# Side-chain swaps in a minibinder against a CSD domain-containing protein

The target is a CSD domain-containing protein from the Parcubacteria group.

Target sequence: MPKKEFGTVKFYNIAKSYGFIESDGKDDIFFPFKAFADDVTAGDVRKLKGAKVEFTTEPGKEGKVFVKNLRPVSAKK

Starting binder sequence: SLAALLEEADDLRLEIRAVRRFIAREERILAAAPGGGSRDDRAMARKMIRDARDLEEELREVERRINQ

In silico complex, binder last:
Amino acid sequence: MPKKEFGTVKFYNIAKSYGFIESDGKDDIFFPFKAFADDVTAGDVRKLKGAKVEFTTEPGKEGKVFVKNLRPVSAKK
Amino acid sequence: SLAALLEEADDLRLEIRAVRRFIAREERILAAAPGGGSRDDRAMARKMIRDARDLEEELREVERRINQ
């Protein structure tokens, strides 16, 4: 099973359909529109800047990673 | 309002910085890769360069309005 990861969205540009997740001490993680989990709403997307998110990654060529199943973390508790 | 324009400019600068850092990283990977990288990787880099230029133009417009 893919390991669930967490991060904070630096920004998501709706018009250009990509964003970046802040990485502690490393390069920001790029994500495209297709990274969103199926249950992410337009309302969720409009509030992504600064939001805490959960996601998984898949390895790609050349040391790249693909973000998948990206969604906001519920602020319960 | 002036406060809204200043905030918009700051947001654009943050976005441009992130996109330009990503482009620089992608270009280094492509330069080191056999055959100059995949077609998809090169197309992504080209798209991101266009997007960065669009953002820079947006920032210039916001800066112009701030200085009026």

All structures and binding outcomes here are computed predictions, not measurements.

## 1. Asp54Trp

Binder Asp54, on helix 2, forms a salt bridge with target Lys16. How would an Asp54Trp mutant compare with the starting design, its parent?

Predicted affinity is far lower. No reliable binding pose emerges, perhaps because bulky, neutral tryptophan cannot replace the charge pair.

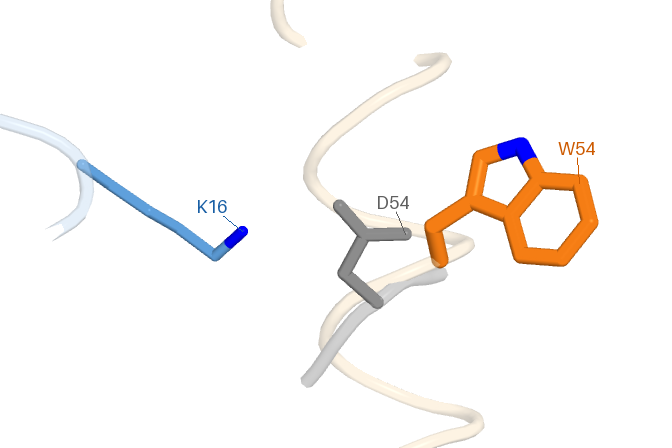
Asp54Trp overlaid on the parent's pose near target Lys16, with the old side chain gray, the new orange and target residues blue. Here and below, any dashes link polar atoms that lie close in one sampled model; the description keeps to bonds found in a majority of the models.

## 2. Glu15Leu

On binder helix 1, Glu15 touches target Phe11 and hydrogen-bonds to Asn13. Does Glu15Leu deserve priority?

No, predicted binding falls sharply. The mutant cannot be placed with confidence, suggesting that this position needs a polar tip for target Asn13.

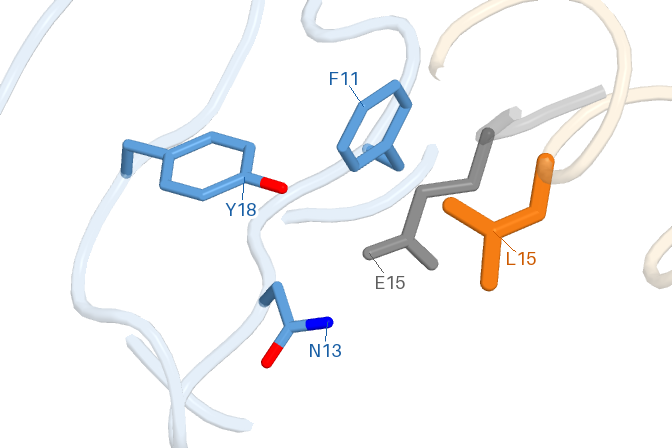
Glu15Leu overlaid on the parent's pose, with target Phe11, Asn13 and Tyr18.

## 3. Glu26Arg

Binder Glu26, on helix 1, pairs with target Lys64. Is Glu26Arg expected to increase affinity?

Yes, an increase is expected, and this mutant becomes the parent. Arginine trades the salt bridge for a hydrogen bond to the backbone of target Glu62, whose acidic side chain may also favor a positive neighbor. Binder Asp51 gains a hydrogen bond to target Tyr18, while binder Val19 loses touch with that ring.

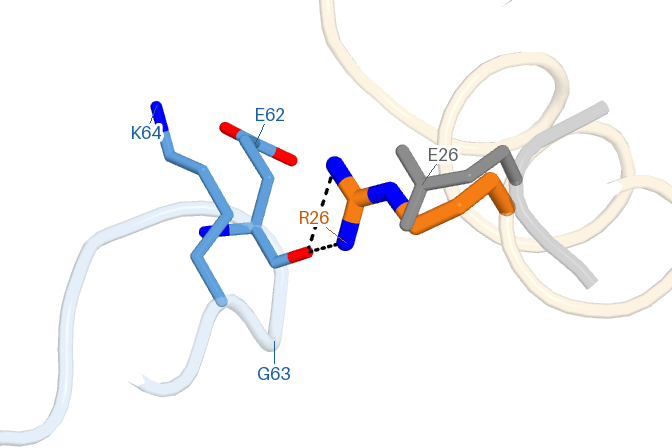
Glu26Arg beside target Glu62, Gly63 and Lys64.

## 4. Met48Pro

Binder Met48, on helix 2, rests against target Tyr18 and Phe30. How does Met48Pro bind compared with the parent?

It is predicted to bind far more weakly, with no dependable pose. Proline probably disrupts the helix while removing the long side chain that spans both rings.

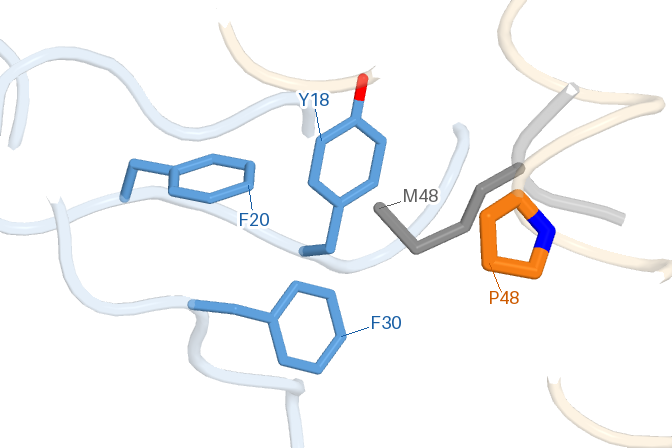
Met48Pro with target Tyr18, Phe20 and Phe30.

## 5. Asp51Ala/Leu55Trp

On binder helix 2, Asp51 pairs with target Lys16 and hydrogen-bonds to Tyr18, while binder Leu55 touches the same lysine. Might Asp51Ala/Leu55Trp bind more poorly?

Yes, much poorer binding is expected. The model finds no convincing arrangement. Lost polar bonds or tryptophan's bulk could be responsible, but neither swap is tested alone.

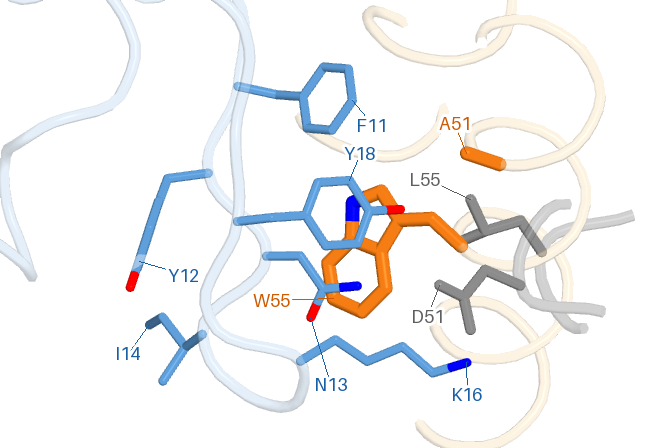
Asp51Ala/Leu55Trp near target residues including Asn13, Lys16 and Tyr18.

## 6. Leu14Phe/Asp51Leu

Binder Leu14, on helix 1, contacts target Lys10 and Phe11, and binder Asp51 bonds with target Lys16 and Tyr18. If only Leu14Phe/Asp51Leu changes, how does affinity compare?

Computed affinity is far below the parent's. Both new residues keep their neighbors, but position 51 loses its polar bonds, and binder Asp54 loses its salt bridge too. Leaving target Lys16 unpaired is a plausible cause, though the phenylalanine may contribute.

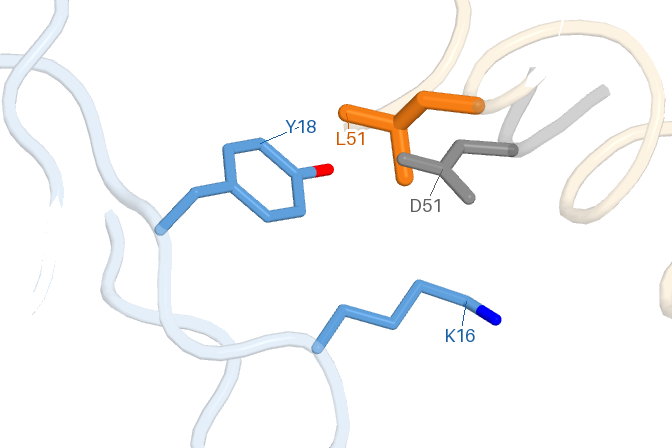
Asp51Leu beside target Lys16 and Tyr18.

## 7. Ala18His

Binder Ala18, on helix 1, sits against target Phe11 and Phe20. Should Ala18His be a priority to make?

No, modelled binding drops steeply. Histidine keeps both contacts, reaches target Lys10 and hydrogen-bonds to Asp28, while binder Leu14 loses target Phe11. Burying a large polar ring may cost more than the added contacts repay.

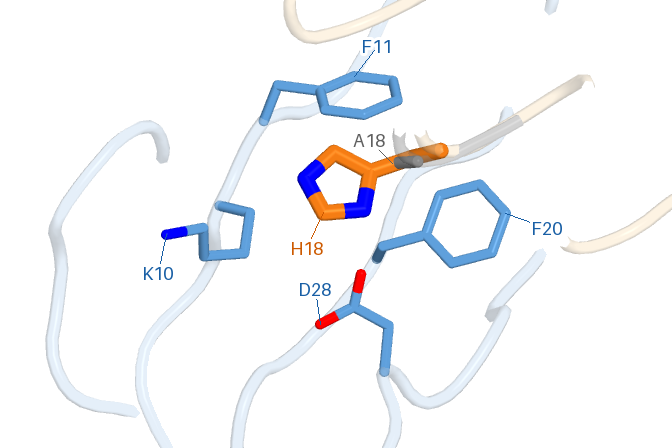
Ala18His among target Lys10, Phe11, Phe20 and Asp28.

## 8. Ile29Tyr

Binder Ile29, on helix 1, leans on Glu62 in a target loop. Is Ile29Tyr expected to raise affinity?

No, a large decrease is expected. Tyrosine contacts target Glu62 and Gly63 and hydrogen-bonds to their backbone, so the contacts do not explain the loss.

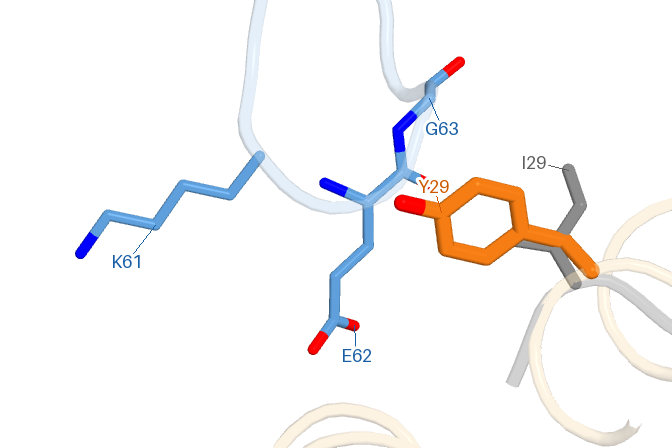
Ile29Tyr with target Lys61, Glu62 and Gly63.

## 9. Phe22Asp

On binder helix 1, Phe22 meets target Phe20 and Phe30. How does Phe22Asp bind relative to the parent?

It is predicted to bind about equally, and the swap is not kept. Aspartate still touches both rings. Binder Arg25 loses its salt bridge to target Asp27, but binder Val19 and Met44 gain contact with target Tyr18, so the changes may balance.

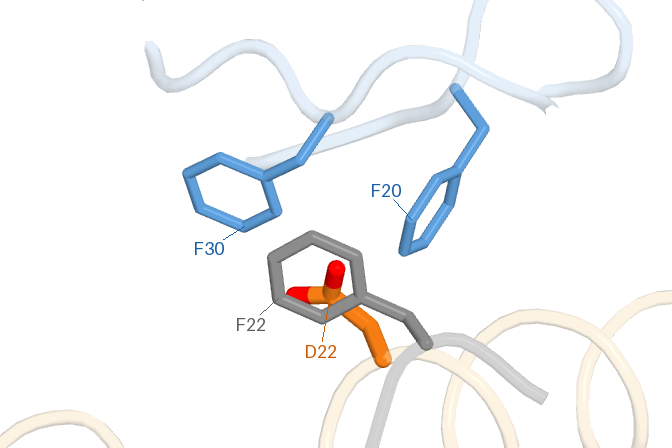
Phe22Asp beside target Phe20 and Phe30.

## 10. Arg26Tyr

Binder Arg26 hydrogen-bonds to the backbone of target Glu62. Might Arg26Tyr weaken binding?

Yes, far poorer binding is expected. Tyrosine lies against target Lys64, which loses its packing with binder Asp41. The new contact apparently cannot replace arginine's hydrogen bond and charge.

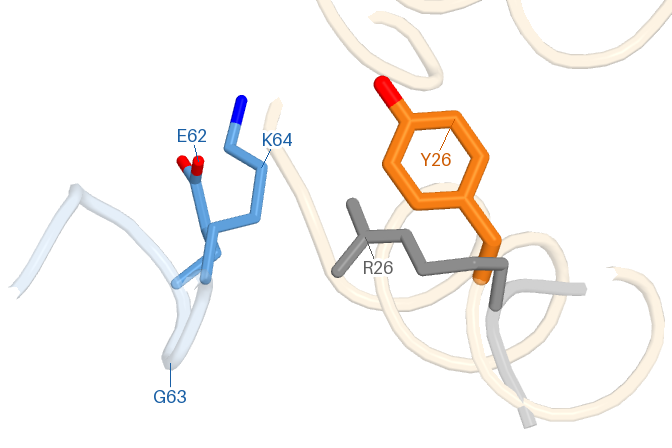
Arg26Tyr near target Glu62, Gly63 and Lys64.

## 11. Arg26His

Imagine instead that Arg26His replaces the binder arginine bonded to target Glu62. How would affinity compare?

Predicted affinity is much lower than the parent's. Histidine makes no lasting contact, and binder Ile29 also loses target Glu62. The ring is probably too short and too weakly charged to hold this loop.

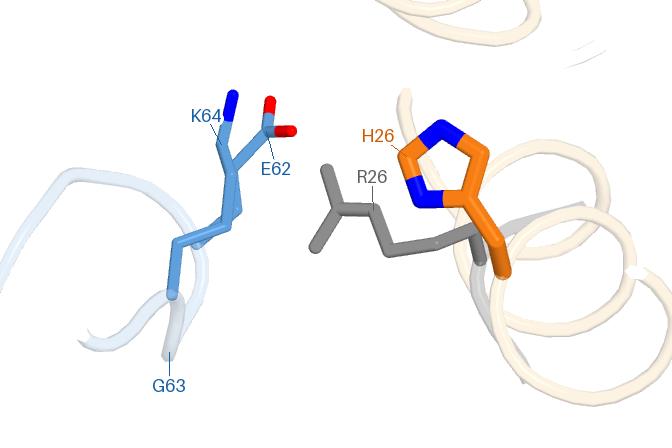
Arg26His with target Glu62, Gly63 and Lys64.

## 12. Met48Val

Binder Met48 spans target Tyr18 and Phe30. Is Met48Val worth prioritizing?

No, predicted binding falls, though less than with proline. Valine only grazes target Tyr18 and misses Phe30, suggesting that reach matters as well as hydrophobicity.

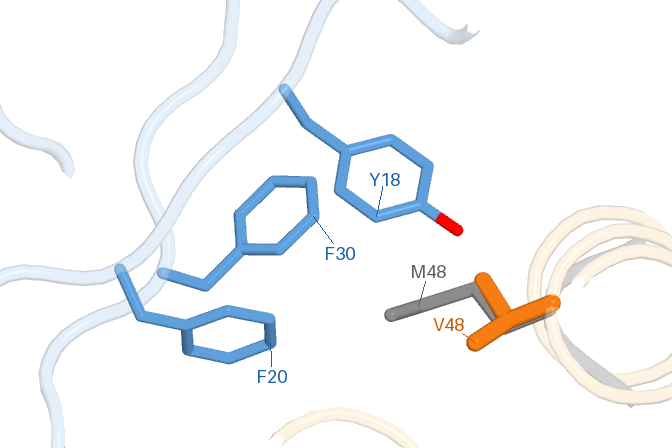
Met48Val near target Tyr18, Phe20 and Phe30.

## 13. Asp54Trp

In the parent carrying Arg26, binder Asp54 still pairs with target Lys16. Is Asp54Trp expected to increase affinity in this setting?

No, a large decrease is again expected, and the pose is uncertain. The gain at binder position 26 does not seem to make this salt bridge dispensable.

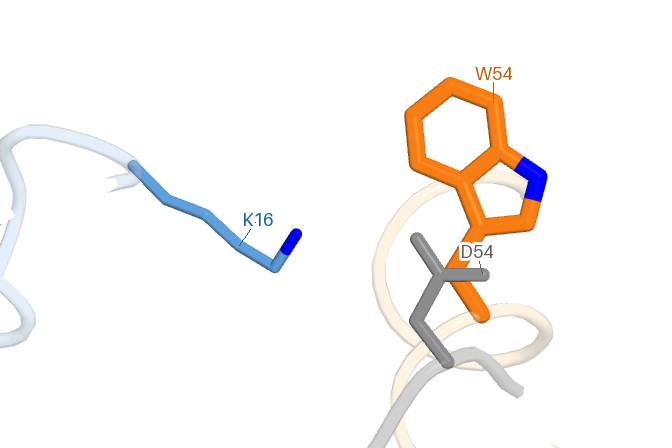
Asp54Trp beside target Lys16.

## 14. Arg26Gln

Binder Arg26 donates a hydrogen bond to target Glu62's backbone. How does an Arg26Gln mutant bind by comparison?

It is modelled as binding far more weakly, without a trustworthy pose. Glutamine can also donate hydrogen bonds, so arginine's length or charge probably matters.

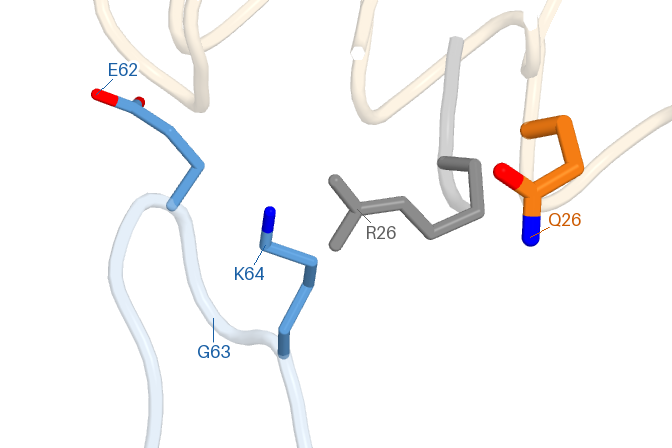
Arg26Gln overlaid on the parent's pose, with target Glu62, Gly63 and Lys64.

## 15. Arg26Leu/Asp54Tyr

Binder Arg26 and Asp54 engage target Glu62 and Lys16, respectively. Might Arg26Leu/Asp54Tyr bind less well?

Yes, much poorer binding is expected, and no clear placement emerges. Each swap removes a charged side chain with a target partner, so both may contribute.

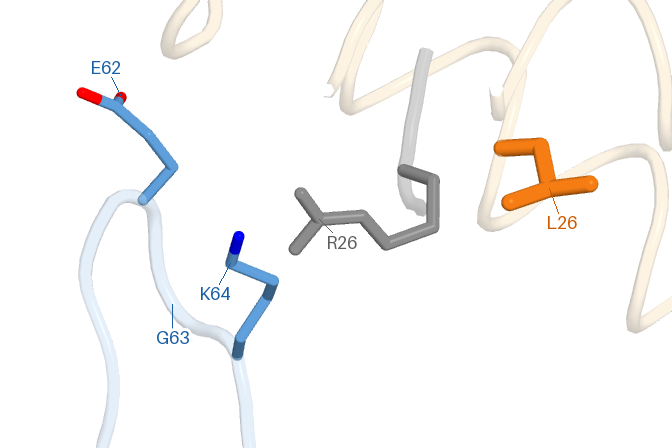
Arg26Leu overlaid on the parent's pose, near target Glu62, Gly63 and Lys64.

## 16. Ala18Val

Binder Ala18 offers just a methyl group to target Phe11 and Phe20. With Ala18Val as the only difference, how would affinity compare?

Predicted affinity is higher, and this mutant becomes the parent. Valine keeps both contacts and binder Met48 reaches target Phe20, although binder Leu14 loses target Lys10 and Phe11. A compact nonpolar branch probably fills the space better than alanine, without histidine's size and polarity.

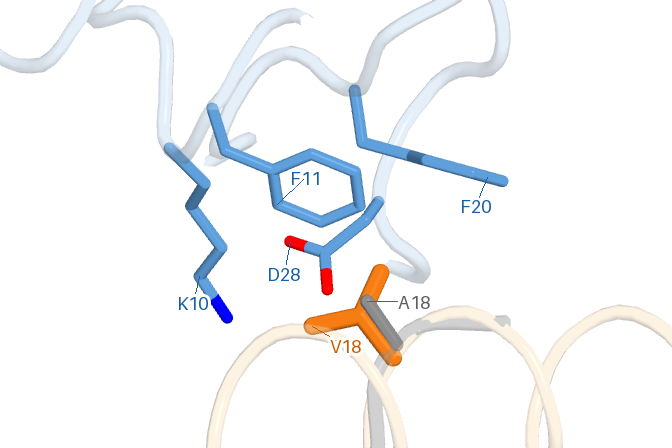
Ala18Val among target Lys10, Phe11, Phe20 and Asp28.

## 17. Glu15Gln/Met44Phe

Binder Glu15 touches target Phe11 and hydrogen-bonds to Asn13, while Met44, on binder helix 2, now has no stable contact. Should Glu15Gln/Met44Phe get priority?

Yes, predicted binding rises, and both swaps are carried forward. Glutamine preserves glutamate's contacts, and phenylalanine settles against target Phe30. Aromatic packing, removal of a charge or both could help, but their effects cannot be separated.

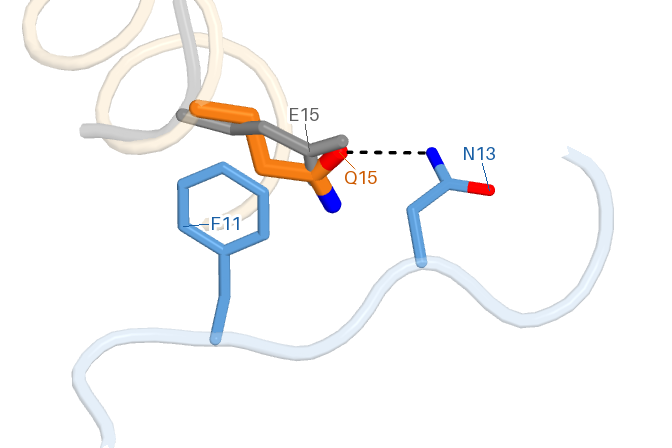
Glu15Gln beside target Phe11 and Asn13.

## 18. Ile29Val

Binder Ile29 still touches target Glu62. Is Ile29Val expected to increase affinity?

No, essentially no change is expected, and the parent stays. Valine keeps the contact, so isoleucine's extra carbon seems to add little.

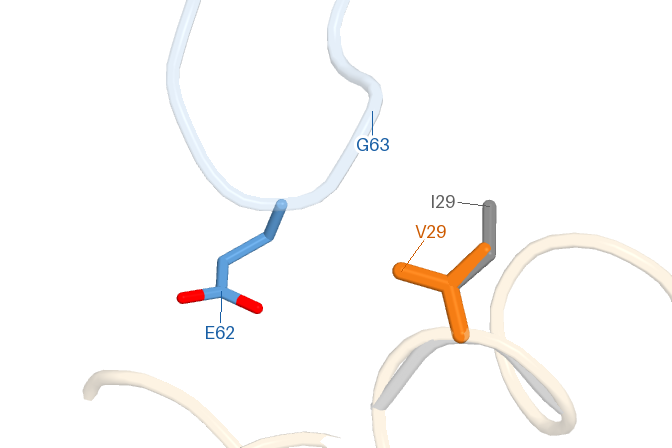
Ile29Val with target Glu62 and Gly63.

## What this target wants from a binder

The best design carries Glu15Gln/Ala18Val/Glu26Arg/Met44Phe. It has a confidently modelled interface and is predicted to bind far better than the start.

Its sequence: SLAALLEEADDLRLQIRVVRRFIARRERILAAAPGGGSRDDRAFARKMIRDARDLEEELREVERRINQ

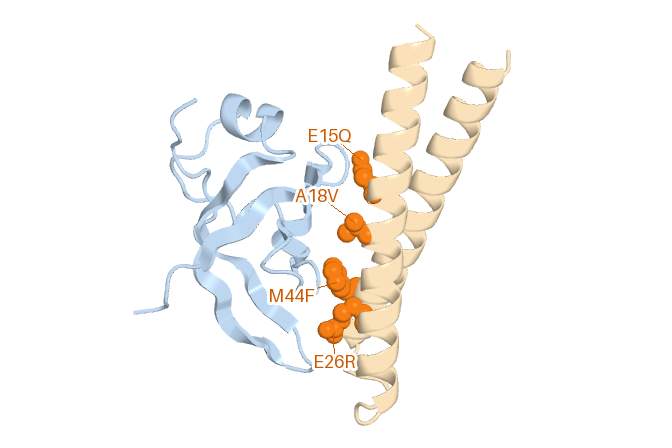
The final complex, with the target pale blue, the binder pale orange and side chains that differ from the start as orange spheres.

The predictions favor covering the target's aromatic face (Phe11, Tyr18, Phe20 and Phe30) with a compact valine at binder position 18 and a long methionine at 48. Phenylalanine at 44 and hydrogen-bonding glutamine at 15 are favored as a pair. Around that face, they favor binder Arg26 for target Glu62's backbone, and binder Asp51 and Asp54 for target Lys16, although position 51 is changed only in double mutants.

In the binder, position 22 tolerates aspartate and 29 tolerates valine. The predictions argue against leucine at 15, histidine at 18, tyrosine at 29, proline or valine at 48, tryptophan at 54, and every tested replacement for Arg26.